# Editing a minibinder against TsaE

The target was the tRNA threonylcarbamoyladenosine biosynthesis protein TsaE, from the Bacteroidota/Chlorobiota group.

Target sequence: MTTKKIFHSHSEEETISIAHNFCNDLSIGDIVALVGELGSGKTLFIRGVCSYFKVDELVTSPTFTIMNQYTGYYKDNEFNIIHIDLYRIKNLQELIDLGFIEILSAPNSIIFIEWAEKAESLIPKPHYRIEFQNVEGDENQRIIIIEQIV

Starting binder: DDDDDEEERRERYMWAVMFFFFLLQRRVEKLRLNSEDDKREAKSIKREIRRLRRKAKREIFENGKASEESQRELAKLARRVERFVDKVLSQ

Backbone model:
Amino acid sequence: MTTKKIFHSHSEEETISIAHNFCNDLSIGDIVALVGELGSGKTLFIRGVCSYFKVDELVTSPTFTIMNQYTGYYKDNEFNIIHIDLYRIKNLQELIDLGFIEILSAPNSIIFIEWAEKAESLIPKPHYRIEFQNVEGDENQRIIIIEQIV
Amino acid sequence: DDDDDEEERRERYMWAVMFFFFLLQRRVEKLRLNSEDDKREAKSIKREIRRLRRKAKREIFENGKASEESQRELAKLARRVERFVDKVLSQ
């Protein structure tokens, strides 16, 4: 059974803090699907993850490159952080043709997928789903909903 | 229009190059390494993959394609990976 956890973030700093706490639950092989409107905090959350894991390069959304790959560090072990952005993908067959299924099985990796709703049927279970919602009337507040899909 | 076609071609080219680097690293990381020499070599290869990936990504963003130098380096790196994989699997 999945447990849904709901967080309220009132600043970019708080969103990063939520991301840092989430990293304590991650293991090699995990896939994290991020969904939400443009500007809702998805990339900021991933930057928080990357800072927790001591990524030493600029973390940017791979909207135009589709995929960025970084090296993360945890307790003197290095691993891959794969950051995928499906914003420009038109359909599932295009993803399959680009090798998406192969990427999902990458060894020694944790995979973050922005705009994951475009490929949800291709993402194996279990995985994390993180939904970002804006709050009407408060441009600084976000609702972040984290659940594990089994 | 010609600009839309060029942008699409650049994006597909960028993806192909980044995916190729992904495959190279995946081949190394799937190996079971028992000797310290092999572990050191794998680390060196992965460092080279990261360096060249960053260089090629920048060149493609700035110039629309990887430089001739980077293309030659990538070919050399791919052969290095193949030889390393063959060596490890023959043990």
């Amino acid at each position: 059974m999945t447990t849904k956890k709901i967080f309220h973030s009132h600043s970019e700093e708080e969103t990063i803090s939520i991301a840092h706490n989430f990293c304590n639950d991650l293991s090699i092989g995990d896939i994290v699907a991020l969904v939400g409107e443009l500007g809702s905090g998805k990339t900021l959350f991933i930057r928080g993850v990357c800072s927790y894991f001591k990524v030493d390069e600029l973390v940017t959304s791979p909207t135009f490159t589709i995929m960025n790959q970084y090296t993360g560090y945890y307790k003197d072990n290095e691993f891959n952080i794969i950051h995928i952005d499906l914003y420009r993908i038109k359909n599932l067959q295009e993803l399959i043709d680009l090798g998406f299924i192969e990427i999902l099985s990458a060894p020694n990796s944790i995979i973050f997928i922005e705009w994951a709703e475009k490929a949800e049927s291709l993402i194996p279970k279990p995985h994390y789903r993180i939904e970002f919602q804006n709050v009407e009337g408060d441009e600084n507040q976000r609702i972040i909903i984290i659940e594990q899909i089994v | 229009d010609d600009d839309d076609d060029e942008e699409e071609r650049r994006e597909r080219y960028m993806w192909a190059v980044m995916f190729f680097f992904f495959l190279l690293q995946r081949r190394v990381e799937k190996l079971r390494l028992n000797s310290e020499d092999d572990k050191r070599e794998a680390k060196s290869i992965k460092r080279e993959i990261r360096r060249l990936r960053r260089k090629a990504k920048r060149e493609i963003f700035e110039n629309g394609k990887a430089s001739e130098e980077s293309q030659r380096e990538l070919a050399k790196l791919a052969r290095r990976v193949e030889r390393f994989v063959d060596k490890v699997l023959s043990q």

Every structure and effect described here was computed by a predictive model, and binding was never measured.

## The middle of the first helix

The first mutant changed the binder's Phe22 to Arg, Glu29 to Gln and Lys30 to Arg, and ranked far below its parent, the starting design. Phe22, on the first helix, had rested against the target's Ile82, Glu102, Ile103 and Ala106, while Glu29 hydrogen-bonded to Asn80 and Lys30 grazed Pro107. The mutant could not be placed reliably. A charge in that largely nonpolar patch was a plausible cause, though the edits were not separated.

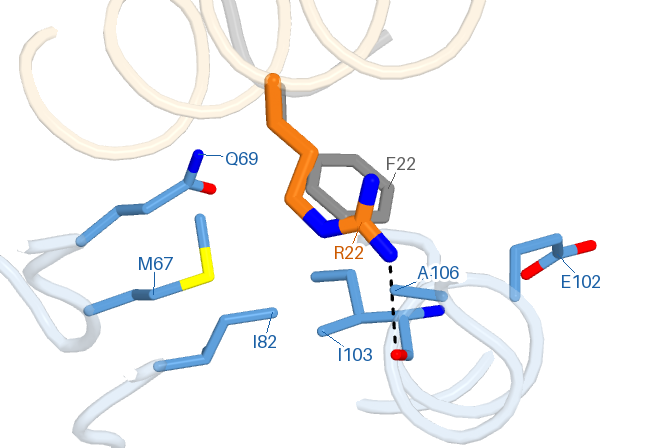
Phe22 to Arg near the target's Ile82, Ile103 and Ala106, with the old side chain gray, the new one orange and target residues blue. The close-ups each come from a single predicted structure, whose polar contacts are dashed; only those that persist from model to model count as bonds in the text.

Phe19 to Leu weakened predicted binding. The binder's ring had lain against the target's Gly99 and Ile103, and without it the binding mode became uncertain. Glycine has no side chain, so a broad ring may cover that surface better than branched leucine.

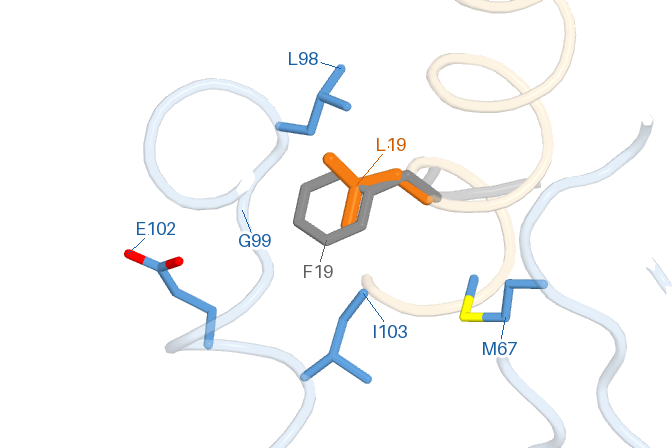
Phe19 to Leu, with the target's Gly99 and Ile103.

Phe22 to Asn, Lys43 to His and Phe61 to Leu were together predicted to be strongly deleterious, leaving no dependable arrangement. Lys43 and Phe61, on the binder's second helix, had made no consistent target contact, so suspicion fell on the small, polar Asn22.

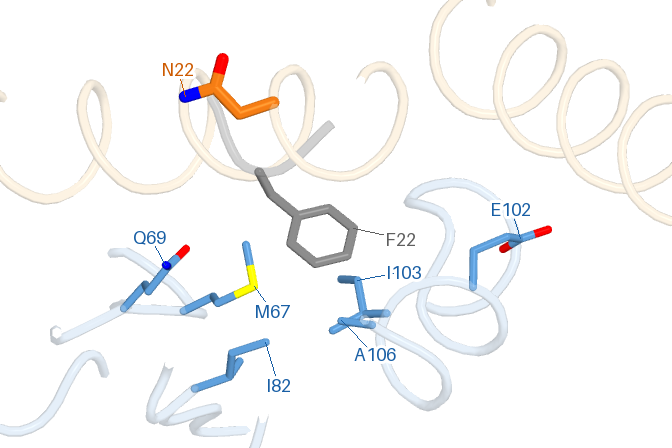
Phe22 to Asn, with the target's Ile82, Ile103 and Ala106.

With Phe19 to Met and Lys57 to Asn, predicted affinity was lower and the docking was again unresolved. Flexible methionine may have been a poor substitute for the ring, but the edits also removed the lysine that hydrogen-bonded to the target's Asn68.

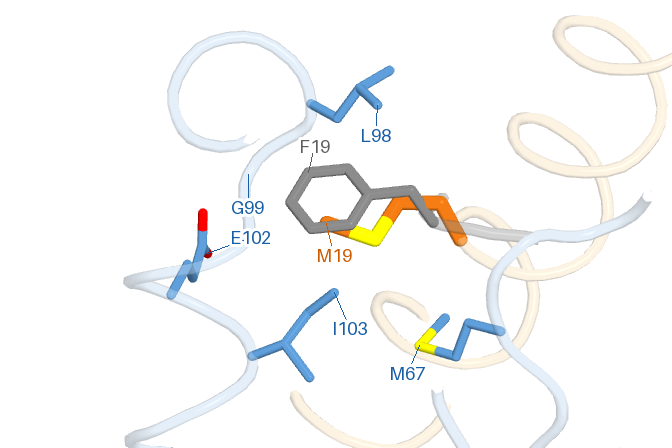
Phe19 to Met, with the target's Gly99 and Ile103.

Trp15 to Arg, combined with Phe19 to Leu, ranked much lower. Trp15 had touched the target's Ile66, Met67, Leu98 and Ile103 and hydrogen-bonded to the Leu98 backbone. No reliable complex emerged. The drop exceeded that of Leu19 alone, suggesting that a long, charged side chain suited this greasy site poorly.

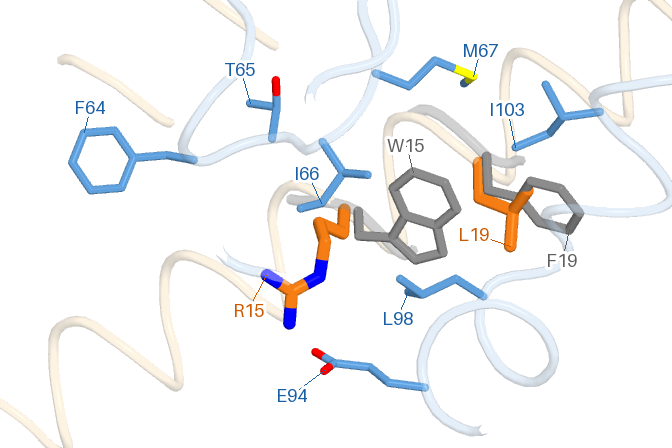
Trp15 to Arg and Phe19 to Leu, with the target's Ile66, Met67, Leu98 and Ile103.

Gln25 to Asn and Arg26 to Tyr were predicted to stabilize the complex, and this mutant became the parent. Asn25 kept the hydrogen bond to the target's Asn80 but lost the one to Gln69. Tyr26 gave up arginine's salt bridge with Glu102 and lay against Ala106 and Pro107, while the binder's Glu29 gained contact with Pro107 and a hydrogen bond to Asn108. A closer fit along this target loop may have outweighed the losses.

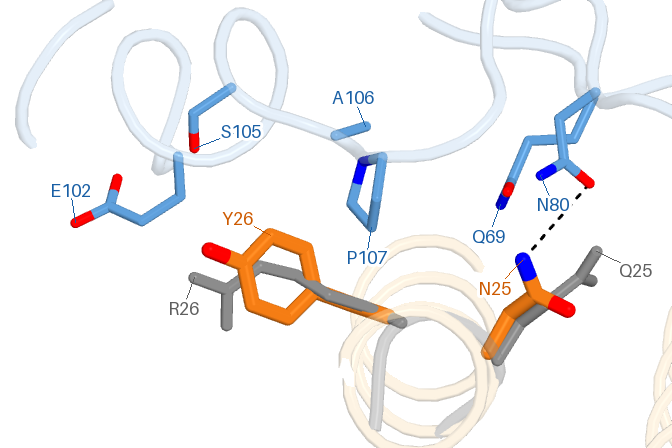
Arg26 to Tyr and Gln25 to Asn, with the target's Asn80, Glu102, Ala106 and Pro107.

Phe22 to Gln, on its own, made predicted binding far weaker. In this parent the ring also reached the target's Met67, and with glutamine the binder had no well-defined position. The likely reason was that a polar amide could not replace the ring's hydrophobic packing.

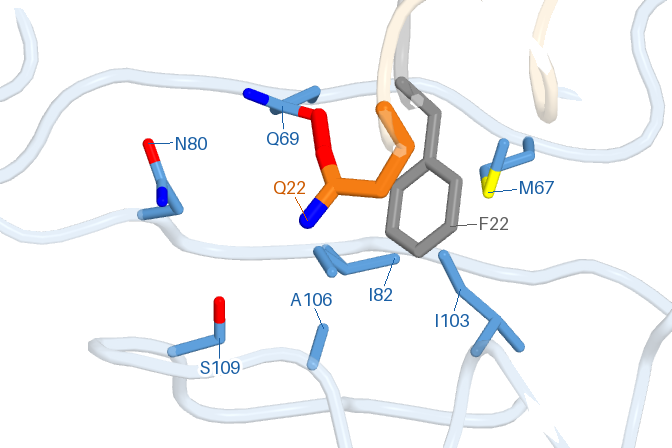
Phe22 to Gln, with the target's Met67, Ile82, Ile103 and Ala106.

## Around the target's 60s loop and neighboring strands

The mutant with Glu11 to Asp, Asn25 to Asp and Arg50 to Glu ranked lower. Asp11 kept the salt bridge to the target's Arg88, and Asp25 hydrogen-bonded to Gln69 and Asn80. On the second helix, however, Glu50 lost arginine's hydrogen bond to Thr71 and sat near the target's Glu57, where like charges probably repelled. The binder's Arg54 also lost a salt bridge to Asp56, although Lys43 gained one to Glu78.

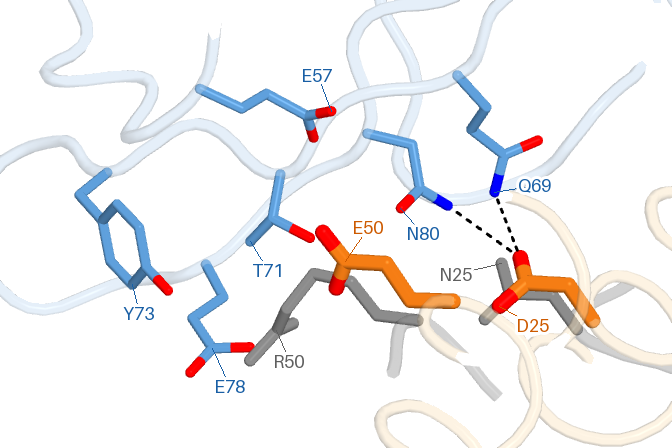
Arg50 to Glu and Asn25 to Asp, with the target's Glu57, Gln69, Thr71 and Asn80.

Trp15 to His raised predicted affinity and was carried forward. The smaller ring let go of the target's Met67 and Ile103 but stayed against Ile66 and Leu98, and it hydrogen-bonded to the backbone of Thr65 as well as Leu98. Histidine's ring nitrogens can donate or accept hydrogen bonds, and satisfying the target's backbone apparently mattered more than bulk.

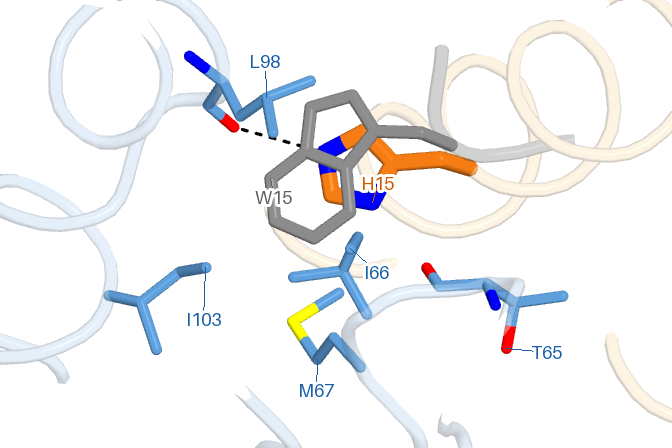
Trp15 to His, with the target's Thr65, Ile66 and Leu98.

Glu11 to Asp, Met18 to Leu and Arg50 to Ile were predicted to destabilize the complex. The shorter Asp11 still touched the target's Phe64 but this time lost the Arg88 salt bridge. Ile50 stayed against Thr71 without arginine's hydrogen bond to Tyr73. These losses seemed to outweigh closer contact between Leu18 and the target's Met67, and new salt bridges from the binder's Arg47 to Glu78 and Lys57 to Glu57.

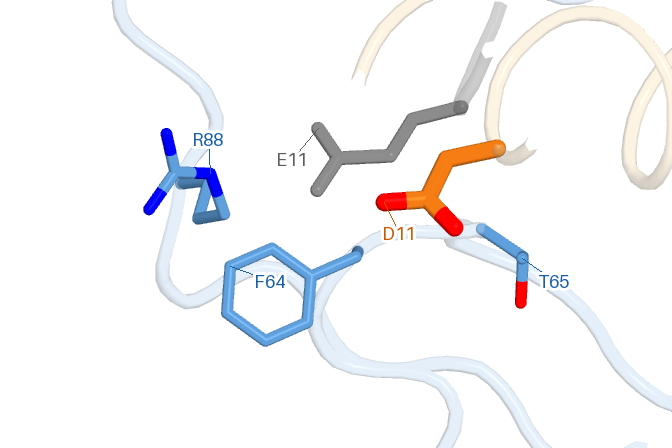
Glu11 to Asp, with the target's Phe64 and Arg88.

Arg12 to His, Lys43 to His and Arg50 to Ile sent the ranking sharply down. Binder position 12 had no stable target contact either way, and position 43 only brushed Glu78. Ile50 again lacked the bond to Tyr73, and Phe22 slipped off the target's Met67. These modest changes did not explain so large a fall.

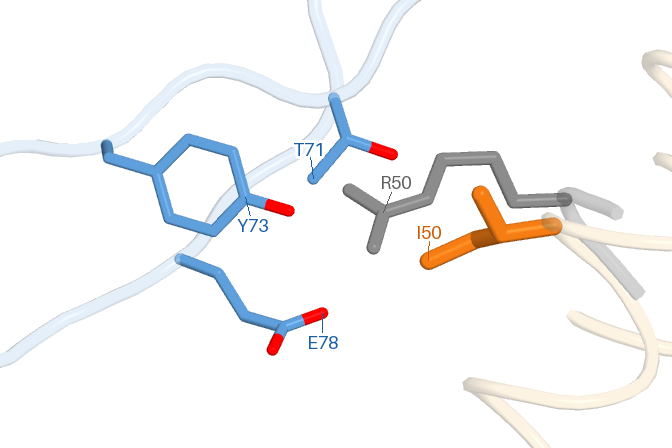
Arg50 to Ile, with the target's Thr71, Tyr73 and Glu78.

Arg53 to Phe was predicted to be neutral, so the parent stayed. Phenylalanine still leaned on the target's Gln69 but could not hydrogen-bond to its backbone. Added contacts from the binder's Met14, His15 and Met18 to Phe64, Met67 and Thr65, respectively, may have compensated.

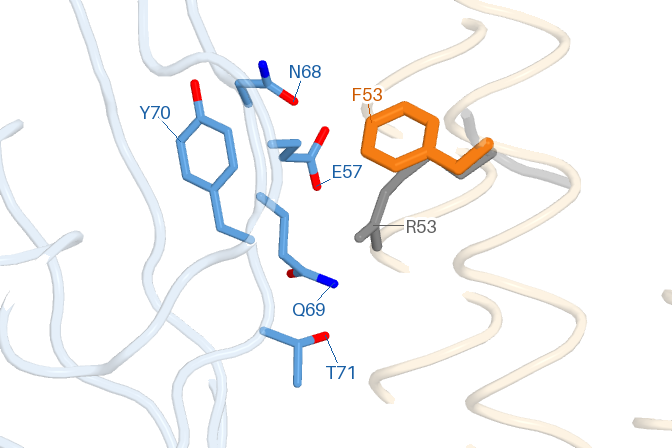
Arg53 to Phe, with the target's Asn68, Gln69 and Tyr70.

Predicted binding was far weaker with Met14 to His, His15 to Ser and Glu29 to Gln, and the model found no convincing placement. Met14 had covered the target's Thr65, and Glu29 had hydrogen-bonded to Asn80 and Asn108. Serine was probably too short to span the backbone groups that His15 linked, but any of the edits could have contributed.

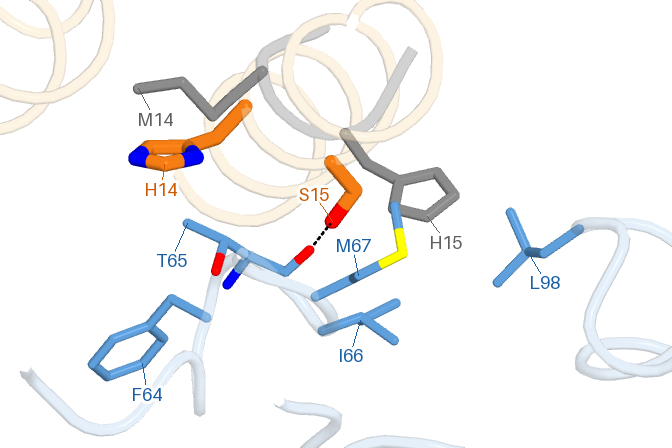
His15 to Ser and Met14 to His, with the target's Thr65, Ile66 and Leu98.

Lys30 to Arg with Arg50 to Lys ranked below the parent. Lys50 preserved the contacts with the target's Thr71 and Tyr73 and added a salt bridge to Asp56, while Arg30 drew back from Pro107. That looser contact was the only visible loss, and the cause remained unclear.

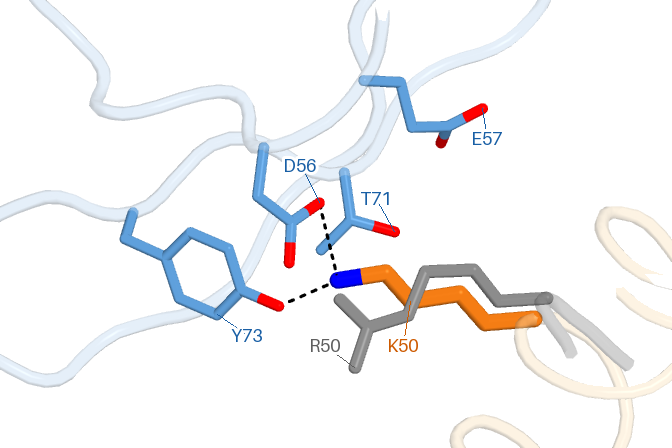
Arg50 to Lys, with the target's Asp56, Thr71 and Tyr73.

## Along the target's Gly99 to Asn108 stretch

Phe22 to Tyr and Lys30 to Arg were predicted to destabilize the complex severely, and its geometry became uncertain. Tyrosine adds only a hydroxyl, but the space among the target's Met67, Ile82 and Ile103 may have offered it neither room nor a partner. Its effect was not isolated from that of Arg30.

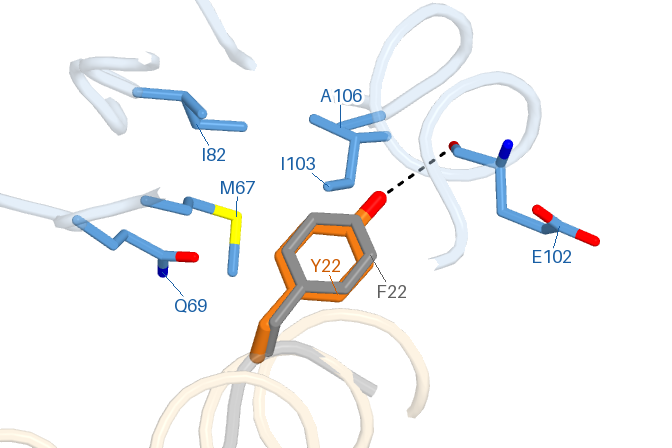
Phe22 to Tyr, with the target's Met67, Ile82 and Ile103.

Phe21 to Leu, Tyr26 to Ser and Glu29 to Asp ranked higher, giving a new parent. Binder position 21 stayed out of steady contact. Ser26 kept the target's Pro107 but released Ala106, and Asp29 kept Asn80 and Pro107 but released Asn108. Elsewhere, the binder's Phe19 gained contact with Glu102, and Arg54 lost its salt bridge to Asp56. Smaller side chains may have let the helix settle differently, though the contacts offered no clear explanation.

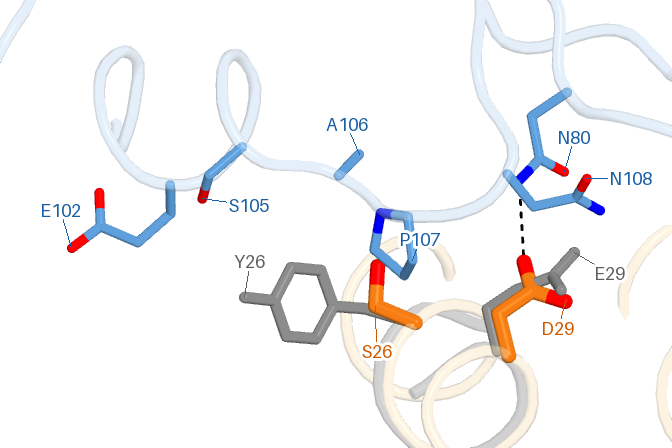
Glu29 to Asp and Tyr26 to Ser, with the target's Asn80, Pro107 and Asn108.

Phe19 to Tyr, Lys30 to Arg and Asp37 to Ala were predicted to be beneficial, and all were kept. Tyr19 retained the target's Gly99, Glu102 and Ile103 and also reached Met67. Arg30 lay against Pro107 as lysine had, and position 37 made no regular target contact. The extended aromatic side chain was a plausible source of the gain, but it was never tested alone.

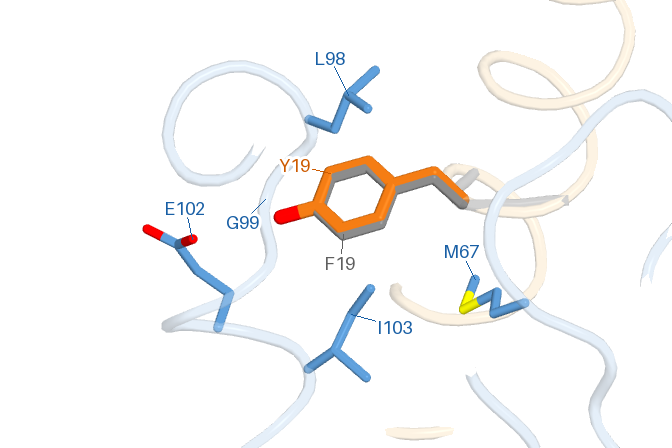
Phe19 to Tyr, with the target's Met67, Gly99, Glu102 and Ile103.

## What TsaE wants from a binder

That last mutant was the best overall, ranking far above the start with a confidently predicted interface.

Final binder: DDDDDEEERRERYMHAVMYFLFLLNSRVDRLRLNSEADKREAKSIKREIRRLRRKAKREIFENGKASEESQRELAKLARRVERFVDKVLSQ

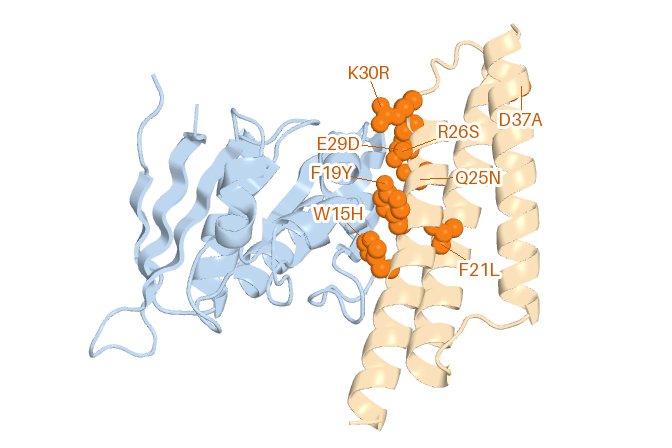
The final complex, with the target pale blue, the binder pale orange and side chains that differ from the start as orange spheres.

The predictions favored three rings on the binder's first helix. Position 22 called for phenylalanine against the target's Met67, Ile82 and Ile103. Position 19 suited phenylalanine or tyrosine over Gly99 and Ile103. At position 15, histidine, hydrogen-bonded to Thr65 and Leu98, outranked tryptophan.

Around this core, the best design used Glu11 to pair with the target's Arg88, the short polar Asn25 and Asp29 to hydrogen-bond to Asn80, and Ser26 beside Pro107. On the second helix, Arg50 and Arg54 met the target's Glu78 and Glu57, while position 53 tolerated phenylalanine.

The predictions argued most clearly against a polar side chain at 22 and against giving up the ring at 19 or 15. More tentatively, since these edits came in combinations, they disfavored shortening Glu11 or replacing Arg50, particularly with an acid facing an already acidic surface.